The site on bacterial small ribosomal subunit protein bS20 posed a problem of charge and shape. Its helices carried many long, flexible lysines and arginines, with small nonpolar patches between them, and a binder had to cover that surface while compensating any charges it removed from water.

Target sequence: MANIKSAIKRAELNVKQNNRNSAQKSAMRSAIKAFEANPNEELFRAASSSIDKAKSKGLIHKNKASRDKARLASKLAK

Starting antibody Fv: VH: QITLKESGPTLVKPTQTLTLTCTVSGFSLTRDAVNWIRQPPGKALEWLGVIYSSDRKDYNAAFMSRLTITKDNSKNQVVLTMNNMDPVDTATYYCAREYSSGFSVALDYWGQGTLVTVSS VL: DIQMTQSPSSLSASVGDRVTITCKASQDVGSYLAWYQQKPGKAPKLLIYDADYRHTGVPDRFSGSGYGTDFTFTISSLQPEDIATYFCQQDAGGEFTFGQGTKLEIK

Co-folded model of the target and the binder:
């Protein structure tokens, strides 16, 4: 029980940190959502750039970045 | 309505090759990725791999030497092939659709699963 | 490889109780964490994605919170139909990995 209460406290503190970074996270997330709503090459390039920025900042693993781009590319009509 | 269903043998002998088919409905394999996941009895789920709409595949490193995922878009089928089965591979096997929102990816629709027993 | 560790491994609670389960990642996963419910003999059902977003049709008594390495899943008022195993899944690494699960029983 003590370990669970400590984990809850750490999760709450981590959420506060996430809220301080919210604008950056929201901008990166928005590029992918914009592409998903209206797939086109301009928005694909913006979403791909956002994924690459997240990878370079260490927010996501290179393999997640690769998979996320592959998933986006699949929605770009041929 | 989105559905996935696993089919194939329920009993496989050691060293044999397992082939499972995931038949999907309500979404297109040309747009959405499908994953294979297994759950050994009483143990955690293990991700096996994914096939994307582009036919790109990614596999769990622990299984990649004996695992192949393929698909046929026109038949709405995704096929898992796993060579050299061993009793430790006894598990319920699931296929599941990827769901994504922003950077977050999860598995929103799962098949009912099929128990595969590997035994002499 | 990112390991996901849940606490507790099992718990019993009464209808109406507030239930909290935790998940710890071995590495920073940001908000890239999902929660699933698996009832006996059934496939998993997605409840929460991106740490704190409820999937469509999921009752609002289910919630998630956390960022980085420490995450919580909460049922605000336990219902009889909530008997299940609950587990987390990370989506920040090169492969999906799952927590070992928390078995929830009704007293």
């Amino acid at each position: 029980m003590a370990n669970i209460k400590s984990a809850i406290k750490r999760a709450e503190l981590n959420v506060k940190q996430n809220n301080r970074n919210s604008a950056q996270k929201s901008a990166m997330r928005s590029a992918i959502k914009a592409f998903e709503a209206n797939p086109n090459e301009e928005l694909f390039r913006a979403a791909s750039s956002s994924i690459d920025k997240a990878k370079s900042k260490g927010l996501i693993h290179k393999n997640k970045a690769s998979r996320d781009k592959a998933r986006l590319a699949s929605k770009l009509a041929k | 309505q989105i559905t996935l269903k696993e089919s194939g043998p329920t009993l496989v002998k050691p060293t044999q090759t397992l082939t499972l088919t995931c038949t999907v409905s309500g979404f297109s394999l040309t747009r959405d990725a499908v994953n294979w996941i297994r759950q050994p009895p009483g143990k955690a789920l293990e991700w096996l791999g994914v096939i994307y709409s582009s036919d790109r595949k990614d596999y769990n490193a622990a299984f990649m030497s004996r695992l192949t995922i393929t698909k046929d878009n026109s038949k709405n089928q995704v096929v898992l092939t796993m060579n050299n089965m061993d009793p430790v591979d006894t598990a319920t096997y699931y296929c599941a659709r990827e769901y994504s929102s922003g950077f977050s990816v999860a598995l929103d629709y799962w098949g009912q699963g099929t128990l595969v027993t590997v035994s002499s | 490889d990112i390991q996901m560790t849940q606490s507790p491994s099992s718990l019993s609670a009464s209808v109406g109780d507030r239930v909290t389960i935790t998940c710890k990642a071995s590495q920073d996963v940001g908000s890239y964490l999902a929660w699933y419910q698996q009832k006996p003999g059934k496939a998993p059902k997605l409840l929460i994605y991106d740490a704190d977003y409820r999937h469509t049709g999921v009752p609002d008594r289910f919630s998630g919170s956390g960022y980085g390495t420490d995450f919580t899943f909460t049922i605000s008022s336990l219902q009889p139909e909530d008997i299940a195993t609950y587990f987390c899944q990370q989506d920040a690494g090169g492969e999906f990995t799952f927590g070992q699960g928390t078995k929830l029983e009704i007293k």

H: and L: mark the binder's heavy and light chains, and residues without a prefix belong to the target. Numbering is sequential along each chain, not by an antibody scheme. All structures and binding outcomes here were computational estimates, and none was measured. Each round applied its swaps to the baseline, the best design up to that point.

Round 1 combined H:A33Q in CDR-H1 with L:G93N in CDR-L3, and predicted affinity was far higher than for the starting design. H:Q33 reached the edge of R71 and S74, where alanine had made no lasting contact. L:N93 lay against H61, giving up the glycine's backbone hydrogen bond to R67. Elsewhere, L:Y67 gained a hydrogen bond to K25, while L:Y53 left R29 and L:A92 lost its backbone bond to H61. The larger polar side chains may have filled gaps, though neither was tested alone. Both entered the baseline.

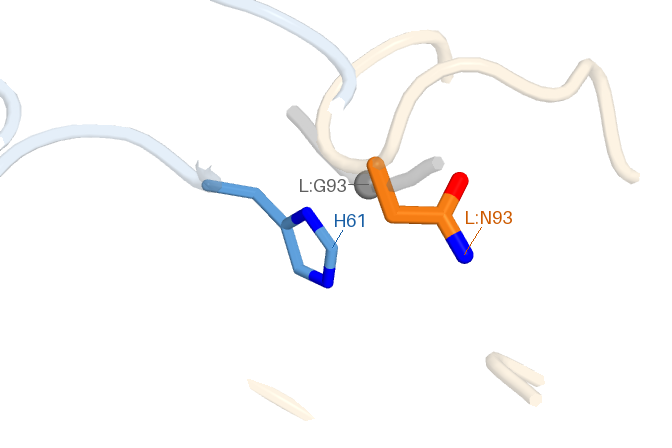
L:G93N beside H61, with the old residue in gray, the new one in orange and the target's residues in blue. In every panel, a dashed line is a polar contact in that particular model; only those that persist from model to model count as bonds in the text.

Round 2 placed H:Y52L and H:D58R in CDR-H2, and the variant ranked far worse. In the baseline, H:Y52 had rested on R67 and A70, and H:D58 on R67. The variant could not be placed reliably on the target. Setting one arginine beside another plausibly caused repulsion, but losing the aromatic ring could also have contributed.

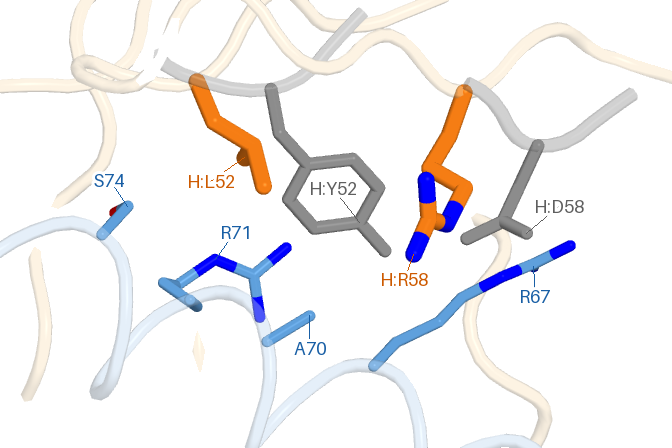
H:Y52L and H:D58R with R67, A70, R71 and S74.

With H:N35Y and H:S100Q, round 3 was predicted to bind far worse. H:N35 in CDR-H1 had made no consistent target contact, and H:S100 in CDR-H3 had only grazed R71 and K75. Those sparse contacts did not explain the drop, and the variant gave no trustworthy model of the complex.

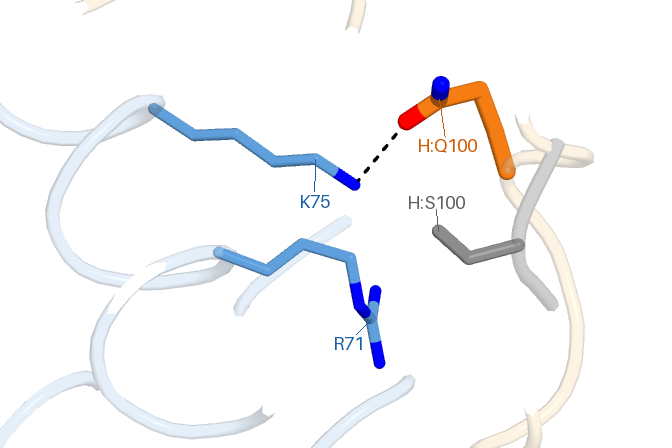
H:S100Q near R71 and K75.

Round 4 paired H:D58Q with H:V105W, and predicted affinity was much lower. H:D58 had sat against R67, and H:V105 in CDR-H3 against R71. The new binding geometry was uncertain. Either removing an acid near one arginine or crowding the other with an indole ring could have been responsible.

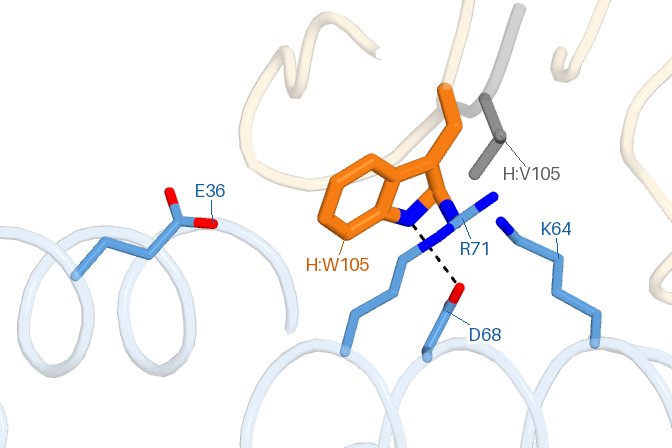
H:V105W among E36, K64, D68 and R71.

The CDR-L3 swaps L:A92Y and L:N93H ranked worse in round 5. Where alanine had only brushed H61 and K64, the tyrosine leaned on I60 and H61, and the histidine kept the asparagine's contact with H61. H:F103 and L:Y53 gained contacts with K25 and R29 respectively, and L:S31 replaced L:Y67 in hydrogen bonding to K25. However, L:D91 lost its backbone bond to K64, so the extra contact may have come at the cost of the loop's polar fit.

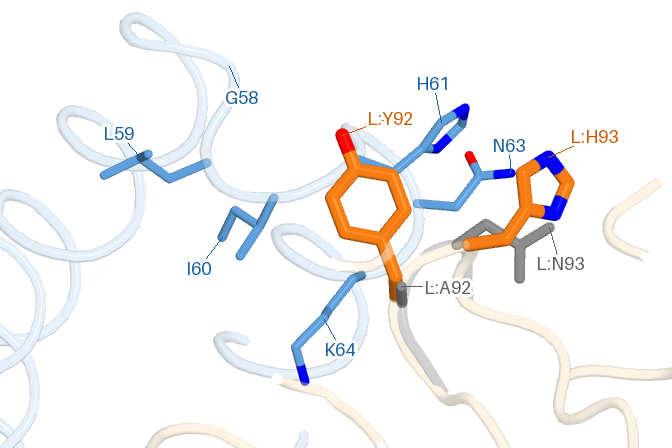
L:A92Y and L:N93H alongside L59, I60, H61 and K64.

Round 6 introduced H:G102I in CDR-H3 and L:D91W in CDR-L3, giving far lower predicted affinity. The glycine had lain just within reach of I32, K33 and E36, while the aspartate had held K64 through a salt bridge and a backbone hydrogen bond. No dependable complex emerged. Added bulk and the lost charge pair were both possible causes.

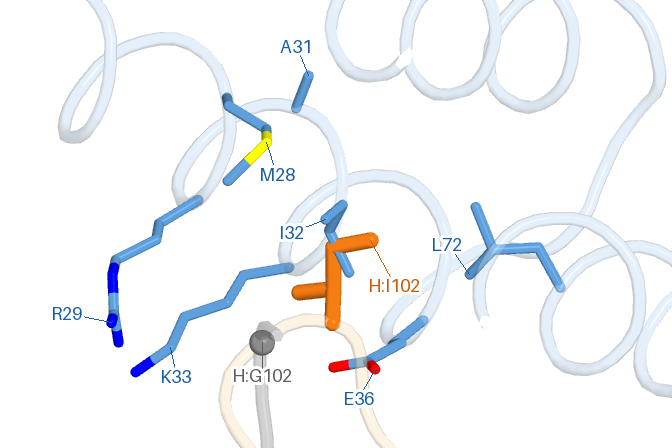
H:G102I laid onto the earlier design's pose, near R29, I32, K33 and E36.

In round 7, H:E98Q alone was predicted to bind far worse. This CDR-H3 glutamate had formed a salt bridge with R71, and the variant's position on the target was unresolved. Glutamine has nearly the same size and can still form hydrogen bonds, so the result pointed to the negative charge as the important difference between them.

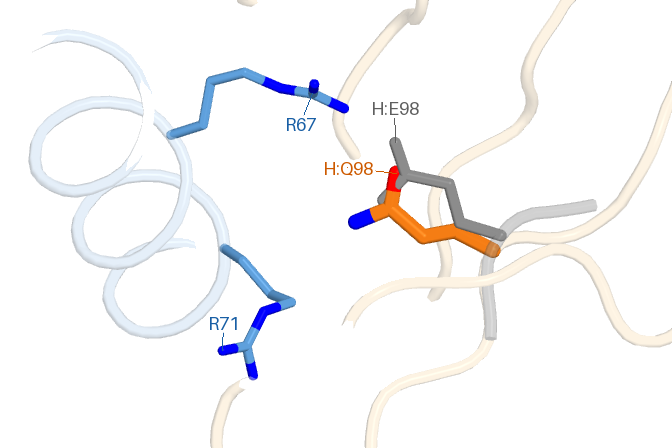
H:E98Q with R67 and R71.

Round 8 tested L:D91F, which ranked far worse. The aspartate's grip on K64 gave way to a model too uncertain to interpret. A phenyl ring cannot balance a lysine's charge and takes more room. Together with round 6, this suggested that the position suited a small acid better than an aromatic group.

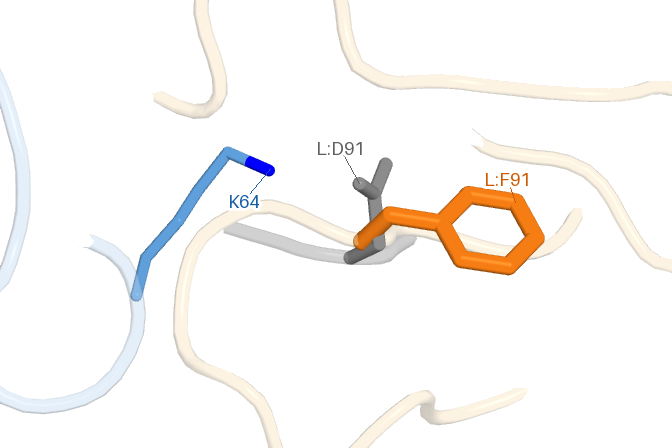
L:D91F overlaid on the earlier design's pose, beside K64.

Round 9 joined H:E98Q to L:Y32D, and predicted affinity was far lower. Besides neutralizing the partner of R71, the pair removed a CDR-L1 ring that had covered I60 and K64. New contacts could not be assigned reliably. Since H:E98Q had already caused a large drop alone, the round said little about L:Y32.

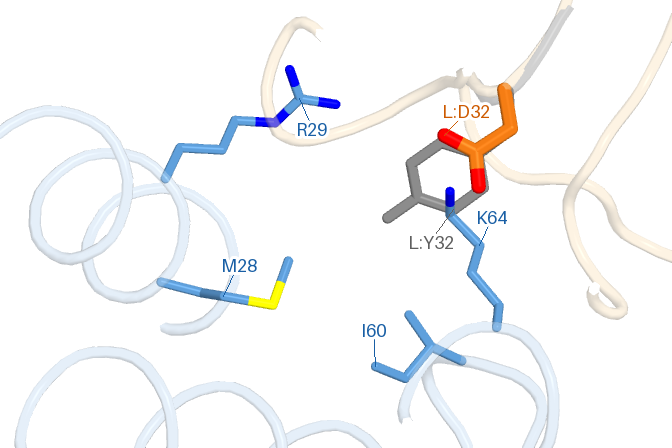
L:Y32D superimposed on the earlier design's pose, with M28, R29, I60 and K64.

L:A92K, in round 10, was predicted to bind worse. In place of alanine's faint contacts with H61 and K64, the lysine lay along I60 and hydrogen bonded to the L59 backbone. K25 again switched from L:Y67 to L:S31. Another positive charge may have been unwelcome on this basic target, although the similar shift with tyrosine in round 5 suggested that size also mattered.

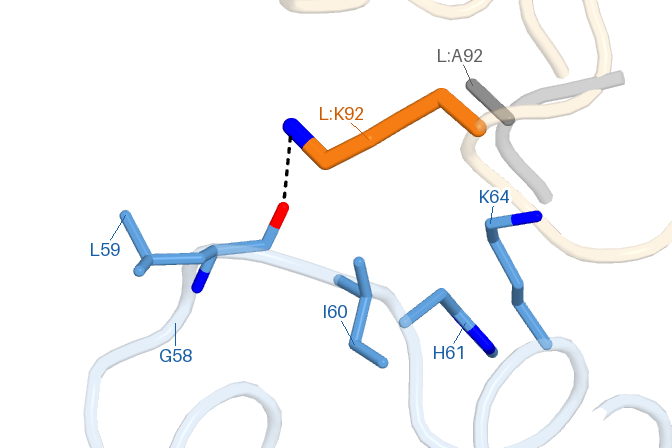
L:A92K next to L59, I60, H61 and K64.

Round 11 made the CDR-H2 swaps H:Y52D and H:S53G, and the design ranked worse. The tyrosine's contacts with R67 and A70 shrank to a glancing touch on A70, and glycine lacked the serine's hydrogen bond to S74. H:R56 also lost its bond to S66. A new salt bridge from H:D32 to K75 apparently did not make up for the looser fit along this helix.

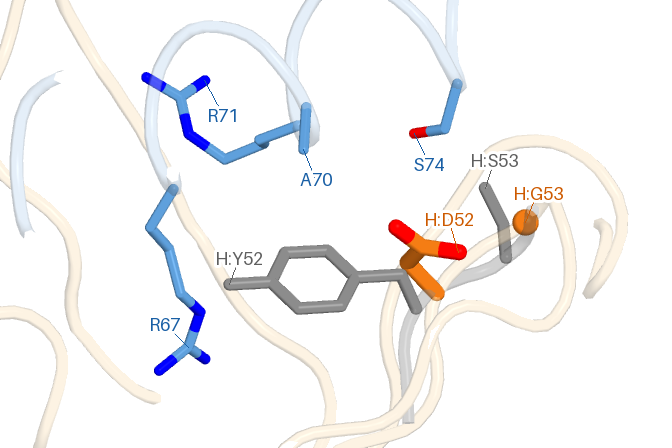
H:Y52D and H:S53G facing R67, A70, R71 and S74.

For L:S31W and L:G94K in round 12, predicted affinity was much lower. L:S31 in CDR-L1 had skimmed R29, and the backbone of L:G94 in CDR-L3 had hydrogen bonded to R67. The variant had no well-defined placement. Lysine may have strained the loop or repelled R67, and tryptophan may not have fitted, but their effects could not be separated.

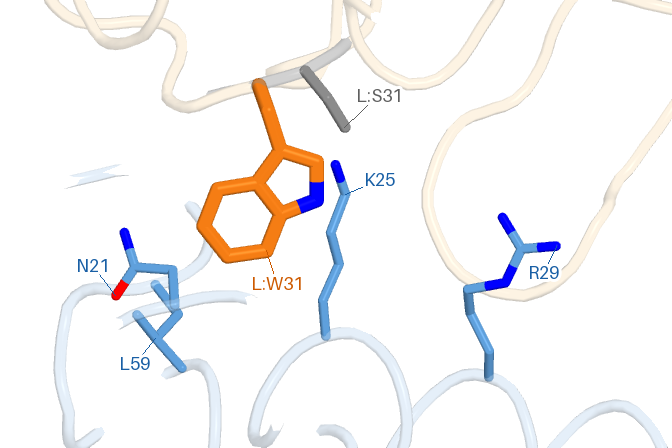
L:S31W with N21, K25, R29 and L59.

Round 13 tried H:F103G in CDR-H3, and it was predicted to bind better. The phenylalanine's contacts with M28 and I32 disappeared, while the backbone hydrogen bond to K64 remained. The contacts alone did not explain the gain. Glycine may have relieved crowding or allowed an easier loop conformation. The swap was carried into the baseline.

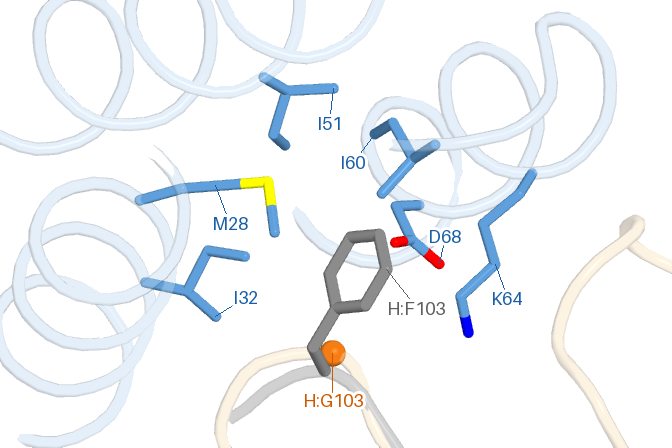
H:F103G amid M28, I32, I51 and K64.

L:N93D left predicted affinity about unchanged in round 14. Aspartate rested on H61 just as asparagine had, suggesting that their shared shape counted for more than charge at this spot. The baseline kept L:N93.

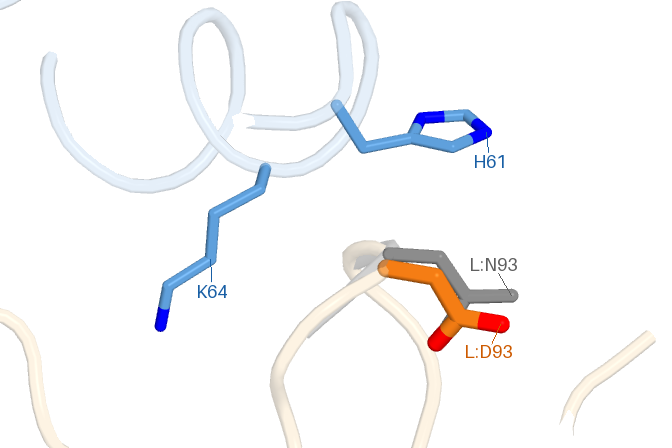
L:N93D near H61 and K64.

Round 15 combined H:S54I in CDR-H2 with L:G30D in CDR-L1 and ranked better. The serine had had no stable partner, whereas isoleucine settled onto A70, A73 and S74, whose short side chains left room for a branched nonpolar group. L:D30 turned the glycine's marginal contact with K25 into a salt bridge, and H:R56 gained a hydrogen bond to the S66 backbone. Either swap could have driven the improvement, and both joined the baseline.

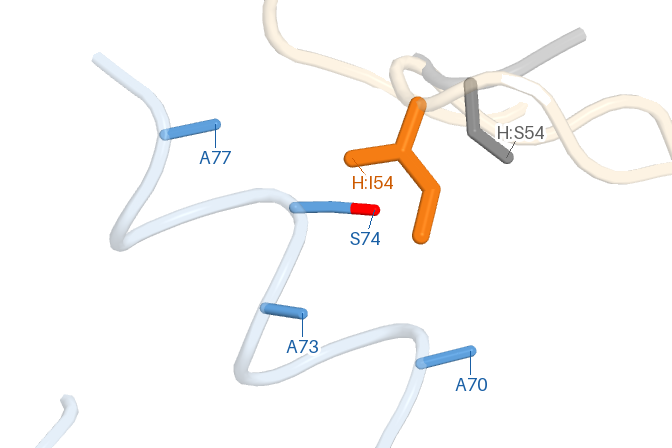
H:S54I beside A70, A73, S74 and A77.

In round 16, L:E95W ranked about level with the baseline and was not kept. Glutamate and tryptophan each made only slight contact with R67, so this CDR-L3 position probably lay too far toward the rim for its chemistry to matter much.

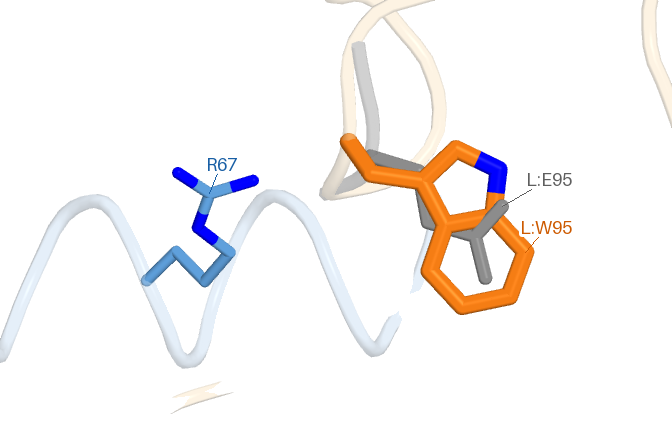
L:E95W with R67.

Round 17 brought together H:R31D and H:E98L, and predicted affinity was lower. The CDR-H1 residue stayed at the fringe of K78 with either charge. Leucine still lay against R71 but could not form the glutamate's salt bridge. H:S100 moved against R71 and hydrogen bonded to it, and L:Y32 bonded to R29. Losing the salt bridge was the likeliest cost. The new contacts or the added acid at H:D31 may explain why the drop was smaller than with H:E98Q.

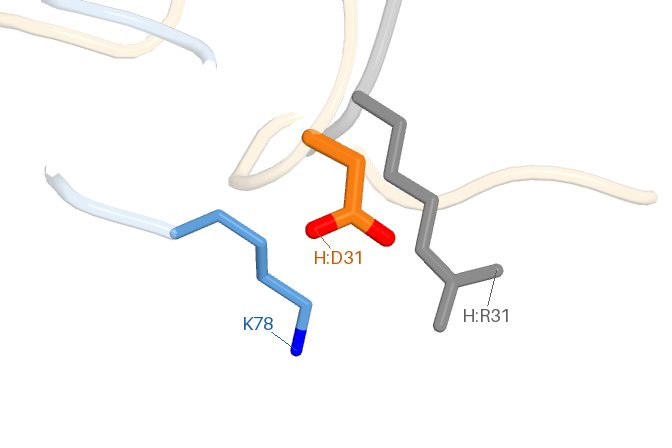
H:R31D near K78.

The best design overall was the baseline from round 15. It carried H:A33Q, H:S54I, H:F103G, L:G30D and L:G93N, ranked far better than the start, and had a confidently modelled interface.

Its sequence: VH: QITLKESGPTLVKPTQTLTLTCTVSGFSLTRDQVNWIRQPPGKALEWLGVIYSIDRKDYNAAFMSRLTITKDNSKNQVVLTMNNMDPVDTATYYCAREYSSGGSVALDYWGQGTLVTVSS VL: DIQMTQSPSSLSASVGDRVTITCKASQDVDSYLAWYQQKPGKAPKLLIYDADYRHTGVPDRFSGSGYGTDFTFTISSLQPEDIATYFCQQDANGEFTFGQGTKLEIK

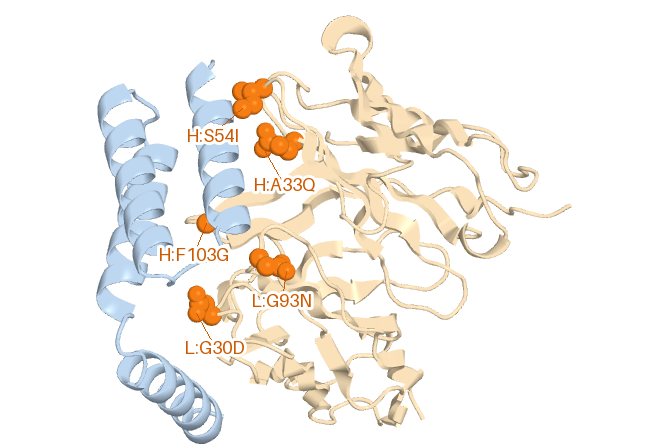
The whole final complex, with the target in pale blue, the binder in pale orange and side chains that differ from the start as orange spheres.

Taken together, the predictions favored acids placed directly against the target's basic residues. The evidence was strongest for H:E98 with R71 and L:D91 with K64, and the final model also paired H:D58 with R67, L:D50 with R29 and L:D30 with K25. Placement seemed to matter more than net charge, since adding an acid at L:93 or removing one at L:95 changed little.

Around those pairs, the favored design covered the patch at A70 with the ring of H:Y52 and the branched H:I54, set the compact H:V105 against R71, and offered S74 hydrogen bonds from H:Q33 and H:S53. Asparagine or aspartate suited L:93 against H61. Glycines at H:102, H:103 and L:94 bonded to the target through their backbones. The predictions argued against neutralizing the central acids, enlarging L:A92 or stripping side chains from H:Y52 and H:S53 together. Less certainly, because those swaps came in pairs, they also disfavored added bulk in CDR-H3 and new positive charges near R67.